Designing a minibinder against the endonuclease VapC

The target is VapC, a bacterial endonuclease that cuts the initiator tRNA, tRNA(fMet). Its binding site is a largely helical surface, with hydrophobic side chains bordered by charged ones. All structures and binding outcomes here come from computation, and none has been measured.

Target sequence: MDTNPFIRYLTNDVPEQAERVENLLKKAKKGEIKLITNELIIVEIVWVLESVYDMDKNQIYNLLQAMFNTRNLEISNKVILQEASEIYKEKNIDFVDAYTVSYMKAKGFKTLCSFDKKHMRRIDWIELVEP

Starting binder, 79 residues: SRRERLRRRLRRRFFPFMIVVVLFALYFGPPDDEGEGSPRGRVRRRAPDDSEEALFRAAVQVAEEMADRAVDRVMRRLQ

Modelled complex:
């Protein structure tokens, strides 16, 4: 079968990208490398999966648990993010808001200034203040 | 056409993201969520032979399908 070289060129980057990602993940699983990320990247991942890929919250929650349980994946503010994932799943609020209230709880802040009364009332440890 | 160029650009951006998500779910995903809706479950259903190469190829196919669905969704919103 003679395949047009330019067609193979247009698709070559995709197989090589997948192989490079697989190799990195295998190395991380073996402990040969450490992957490092932070809460901003996690929030972006959740937003893209939900808004662009239309993933449901249970699928996203399960992916987050896998990330939190990965030994060679270091995540800044992991404990706060873990609580945020539970709030996200349970309270039907978006992940940014879940992280915000989880962060407030961890730092001892009780008062939230927000225009979103409908969703934030679901959080029982905060007081809503309208600006 | 302009629409085909936009579709190609969207696919170029969405596919690497889905590769990472699907492969991560395959190698690190929770064992109890192997249902049809999860990336790990979709991969294992497509590759009942558990050989590493078969699982990798199935994961790439799943990521391609998920990325194409995302591209289609965005394209419908832009019409």
């Amino acid at each position: 079968m003679d395949t047009n070289p330019f067609i193979r060129y247009l698709t070559n980057d995709v197989p090589e990208q997948a192989e490079r990602v697989e190799n990195l993940l295998k190395k991380a699983k073996k402990g040969e490398i450490k992957l490092i990320t932070n809460e901003l990247i996690i929030v972006e991942i959740v937003w893209v999966l939900e808004s662009v890929y239309d993933m449901d919250k249970n699928q996203i929650y399960n992916l987050l648990q896998a990330m939190f349980n990965t030994r060679n994946l270091e995540i800044s503010n992991k404990v706060i993010l873990q609580e945020a994932s539970e709030i996200y799943k349970e309270k039907n609020i978006d992940f940014v808001d879940a992280y915000t209230v989880s962060y407030m709880k961890a730092k001892g802040f009780k008062t939230l200034c927000s225009f979103d009364k409908k969703h934030m009332r679901r959080i029982d440890w905060i007081e809503l203040v309208e600006p | 056409s302009r629409r085909e160029r936009l579709r190609r650009r969207l696919r170029r951006r969405f596919f690497p993201f889905m590769i990472v998500v699907v492969l991560f779910a395959l190698y690190f995903g929770p064992p109890d969520d192997e249902g049809e809706g999860s990336p790990r479950g979709r991969v294992r259903r497509r590759a009942p032979d558990d050989s590493e190469e078969a699982l990798f190829r199935a994961a790439v196919q799943v990521a391609e399908e998920m990325a194409d669905r995302a591209v289609d969704r965005v394209m419908r919103r832009l019409q």

Each mutant is made from the incumbent, the best design so far, and compared with it. Its swaps carry forward only if it becomes the new incumbent.

1. What does F28→H/F56→L do? Binder F28, in helix 1, packs against target L25, K29 and T70, while F56, in helix 3, rests on target A18, E19 and E22. The mutant ranks far worse, and the model cannot place it reliably. A more polar ring and a smaller side chain may both cover the target less well, but their effects cannot be separated.

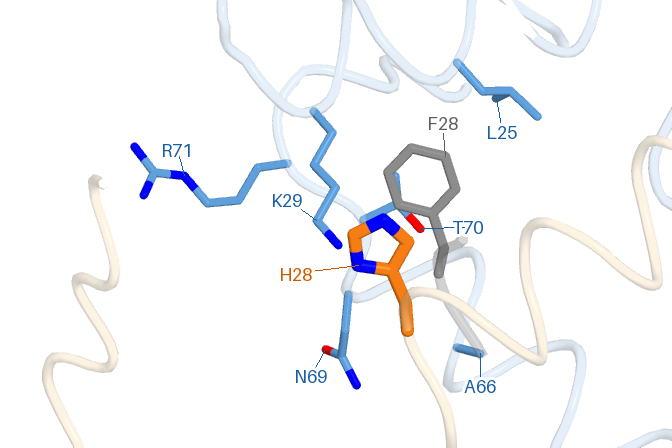
F28→H near target L25, K29 and T70, with the old side chain gray, the new one orange and target residues blue. Dashes in these pictures mark polar contacts in a single prediction; only those that persist from model to model count as bonds in the text.

2. How does P16→F fare? Binder P16, in helix 1, only grazes target Q17. Predicted binding is about the same, so the starting design stays. The new ring lies against target Q17 and V21, and binder M66 reaches target Y53. Losses elsewhere may offset these gains: binder F24 leaves target L63, and G37 loses its backbone hydrogen bond to target Q59.

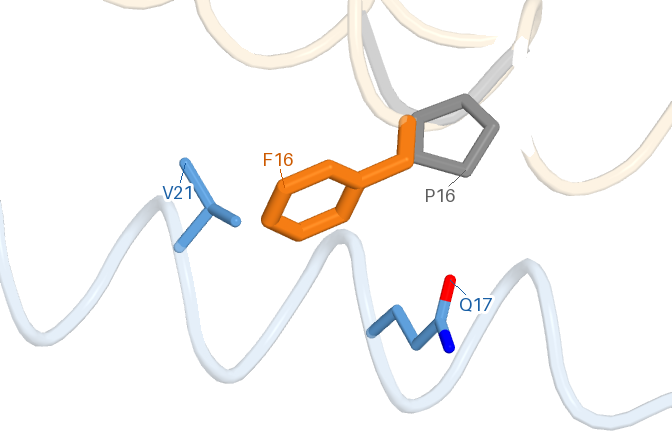
P16→F beside target Q17 and V21.

3. What happens with L23→M? Binder L23, in helix 1, sits against target V21 and E22. The swap is predicted to weaken binding and leaves the pose uncertain. Both side chains are hydrophobic, so branched leucine may simply fit this spot better than flexible methionine.

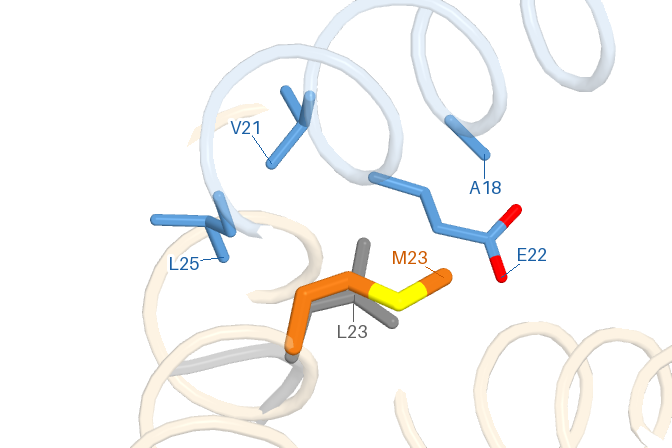
L23→M among target A18, V21, E22 and L25.

4. What comes of F14→L/P16→F? In helix 1, binder F14 packs against target V52 and Y53 and hydrogen-bonds to Y53 through its backbone, while P16 brushes target Q17. The pair is expected to enhance affinity, and this mutant becomes the incumbent. L14 keeps those contacts, F16 covers target Q17 and V21, and the same two contacts are lost as in mutant 2. Since P16→F alone made little difference, leucine seems to supply the gain, at least alongside F16, perhaps through an easier fit.

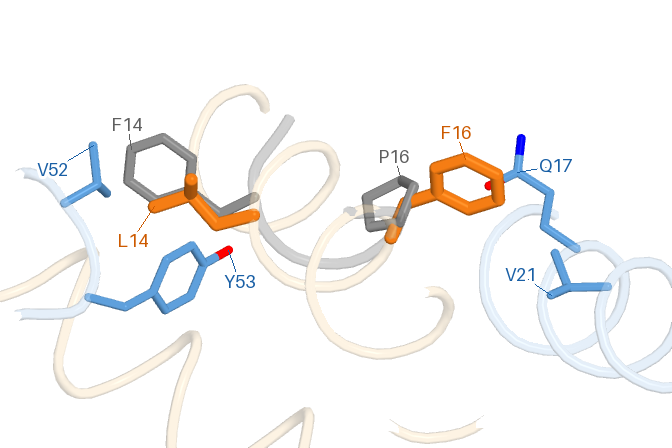
F14→L/P16→F with target Q17, V21, V52 and Y53.

5. What is the effect of F24→V? Binder F24, in helix 1, nestles among target A66, M67 and L73. This mutant ranks far worse and has no dependable pose. Valine is probably too short to fill the hydrophobic pocket, and it also favors helices less.

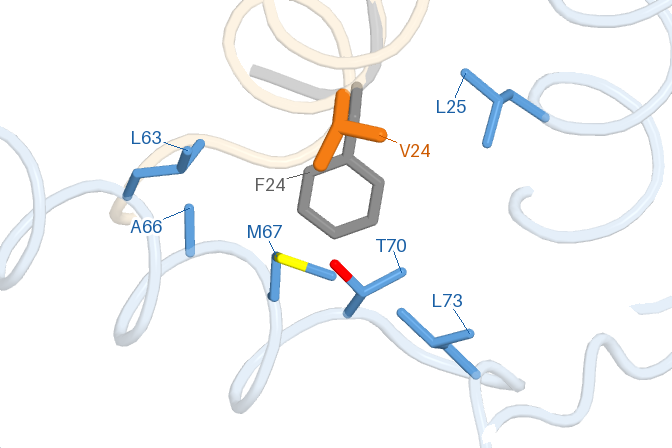
F24→V facing target A66, M67, L73 and their neighbors.

6. How does the binder respond to A67→M? Its A67, in helix 3, makes only glancing contact with target Y53. The swap is predicted to be very harmful, and no reliable complex emerges. There may be little room here, with methionine crowding either Y53 or the binder's own helices.

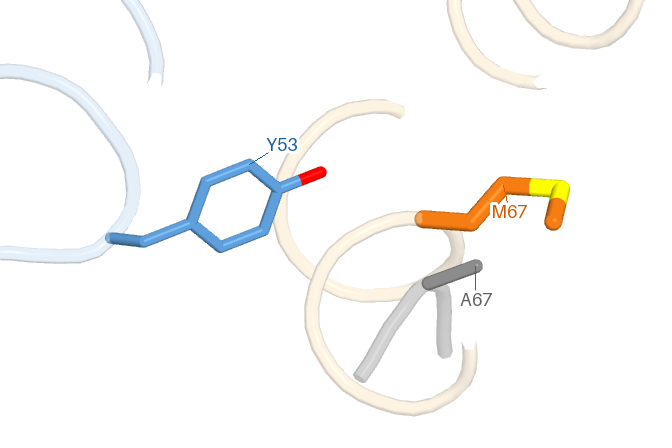
A67→M next to target Y53.

7. What follows from F17→N? Binder F17, in helix 1, lies in a hydrophobic patch of target I45, V48, L49 and Y53. The ranking hardly moves, and the incumbent stays. N17 touches only V48, but other contacts shift. Binder R13 forms a salt bridge with target E44, and F24 trades target L73 for L63 and T70, while binder Y27 and A70 lose target L25 and V52, respectively. The gains may make up for the missing ring.

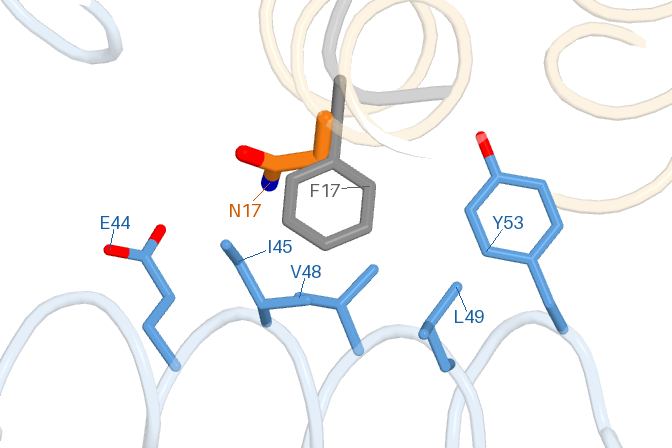
F17→N by target E44, I45, V48, L49 and Y53.

8. And F24→M? The binder's ring at this position contacts target A66, M67 and L73. Expected affinity falls, though less than with valine. Methionine keeps M67 and L73 and adds target L25, but loses A66. The order of phenylalanine, methionine, then valine suggests that this pocket rewards hydrophobic bulk, possibly a flat ring in particular.

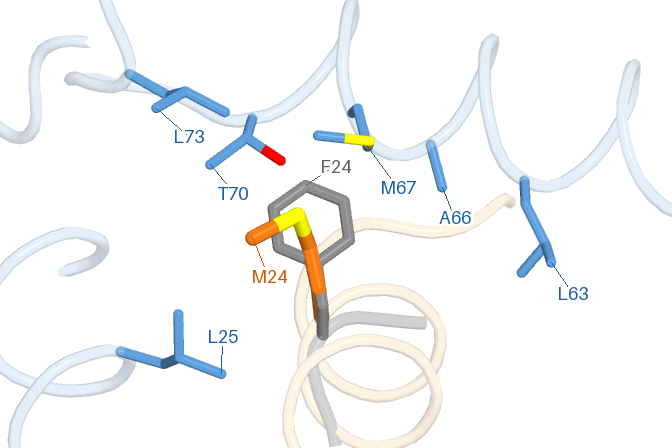
F24→M among target L25, A66, M67 and L73.

9. Where does F17→W lead? Binder F17 touches target I45, V48, L49 and Y53. The swap is predicted to weaken binding greatly. Tryptophan keeps only I45, moving toward target I41 and E44 and hydrogen-bonding to the latter. Binder F16 loses target Q17 and V21, and F24 exchanges target L73 for L63. As asparagine is tolerated, the likely problem is excess size that dislodges helix 1.

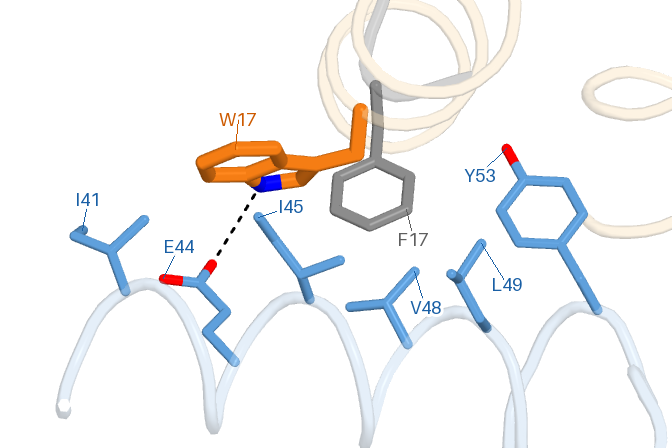
F17→W with target I41, E44, I45, V48, L49 and Y53.

10. What does L14→E change? Binder L14 rests on target V52 and Y53, with a backbone hydrogen bond to Y53. The mutant ranks far worse, and its placement is uncertain. Leucine and phenylalanine both offer a nonpolar surface here, whereas glutamate would probably have to shed water from its charge with little in return.

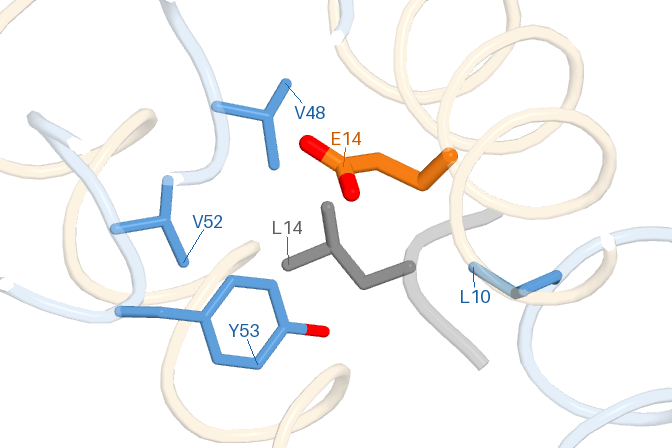
L14→E near target L10, V48, V52 and Y53.

11. What about R77→Y? Binder R77, late in helix 3, just skims target S51. The swap is predicted to be harmless but no improvement, so it is not kept. Tyrosine finds no lasting partner on the target, and binder Y27 loses target L25. Position 77 probably lies too far out to matter much.

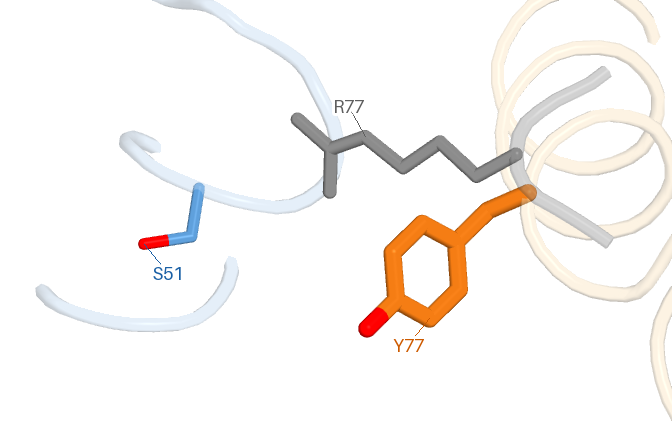
R77→Y near target S51.

12. How does P39→V turn out? Binder P39, in helix 2, has no stable contact with the target. The swap is predicted to strengthen binding greatly, and this mutant takes over as incumbent. V39 itself only grazes target M55. Elsewhere, binder F24 regains target L63 and G37 recovers its backbone hydrogen bond to target Q59, while Y27 loses target L25. Removing proline's constraint may let the nearby backbone settle, though these contacts hardly explain so large a gain.

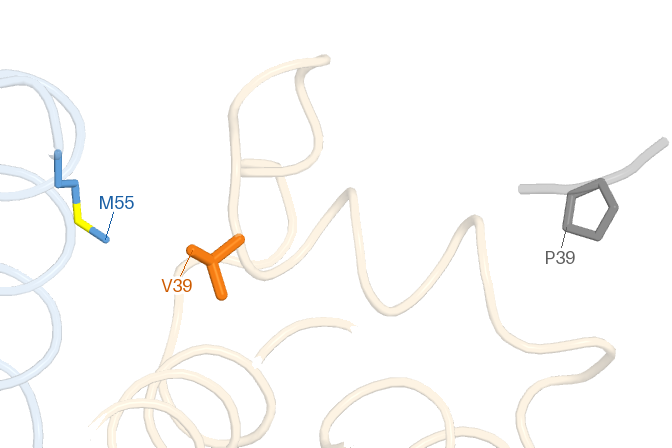
P39→V near target M55, with the old binder laid onto the new pose.

13. What results from L23→Y/R73→G? Binder L23 now packs against target E22, while R73, in helix 3, leans on target D54 and hydrogen-bonds to the backbone of target V52. The pair is expected to reduce affinity sharply, with no trustworthy pose. Tyrosine may fit poorly where leucine sat, and glycine removes the arginine side chain and may loosen the helix. Either swap, or both, could be responsible.

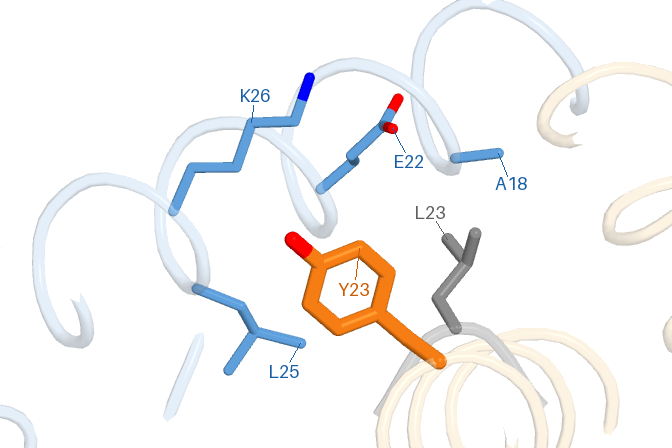
L23→Y among target A18, E22, L25 and K26.

14. What does I19→A bring? Binder I19, in helix 1, presses on target A18. The mutant ranks better and becomes the incumbent. Alanine makes only light contact with A18, and binder L23 now packs against that residue. The smaller, helix-favoring side chain may let helix 1 sit more comfortably on the target.

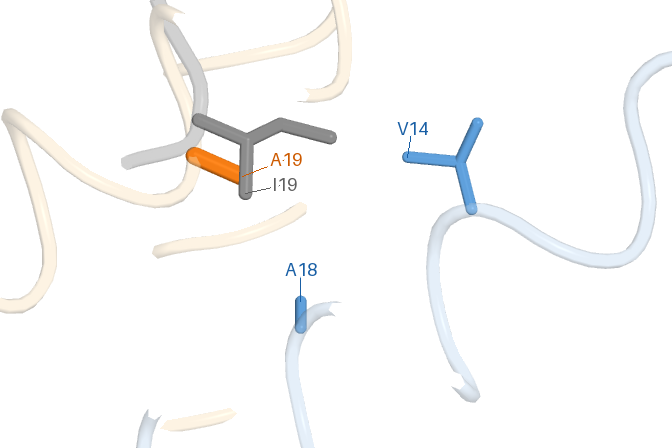
I19→A beside target V14 and A18.

15. How does R46→K compare? Binder R46, in helix 2, makes no consistent contact with the target. Predicted binding is essentially unchanged, and the incumbent stands. Lysine also stays clear of the target and keeps the positive charge, which probably explains the small effect.

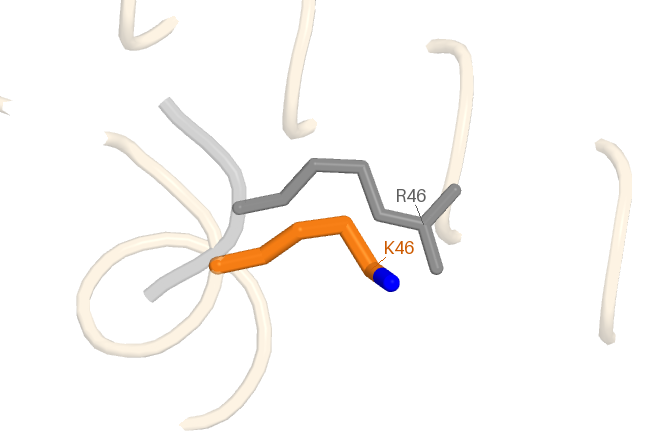
R46→K, with no target residue close enough to draw.

16. What is the result of D49→G? Binder D49 lies in a loop with no lasting target contact. The mutant ranks about level with the incumbent and is not kept. Glycine finds no partner either, and a new salt bridge between binder R12 and target D13 brings no clear predicted benefit. The loop likely tolerates the added flexibility.

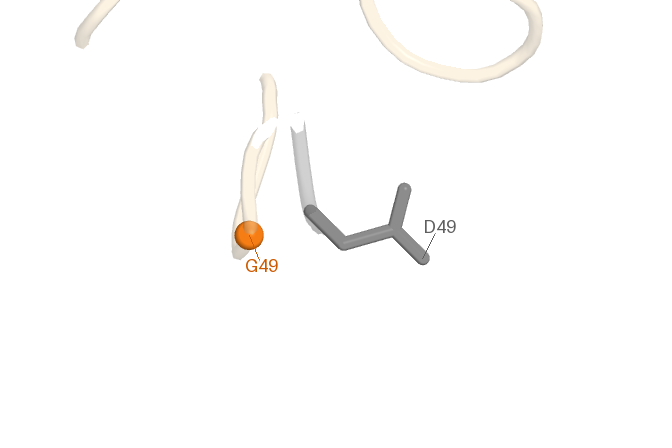
D49→G, with no target residue near enough to show.

The best design is mutant 14, carrying F14→L/P16→F/I19→A/P39→V. It ranks far better than the start, and its interface is predicted with confidence.

Final sequence: SRRERLRRRLRRRLFFFMAVVVLFALYFGPPDDEGEGSVRGRVRRRAPDDSEEALFRAAVQVAEEMADRAVDRVMRRLQ

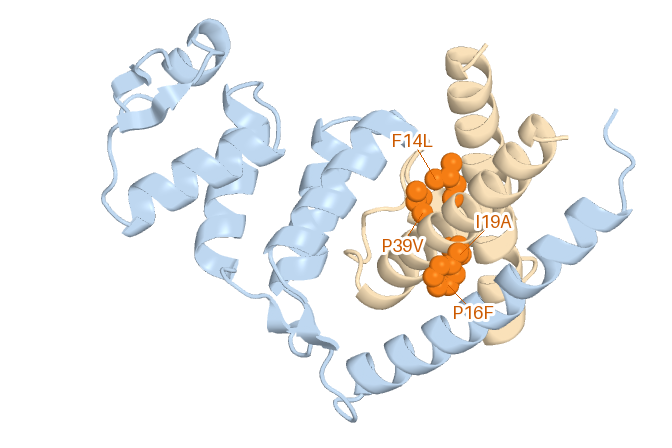
The whole final complex, with the target pale blue, the binder pale orange and side chains that differ from the start as orange spheres.

The predictions favor a hydrophobic face on binder helix 1. Position 24 does best with phenylalanine against target L63, A66, M67 and L73. Leucine suits position 14, on target V52 and Y53, and position 23, on target A18 and E22. Binder F16 and F17 add packing, though neither appears essential. Small alanine is preferred at 19 and 67, and valine over proline at 39.

Binder F28 and F56 are worth keeping, as is R73 with its salt bridge to target D54, although each was changed only as part of a pair. Binder Y27 and E52 make polar contacts with target E22 and K26, respectively, but are untested. The predictions argue against a charge like glutamate at 14, a smaller side chain at 24, methionine at 23 and extra bulk at 17 or 67. The swaps tried at 46, 49 and 77 make little predicted difference.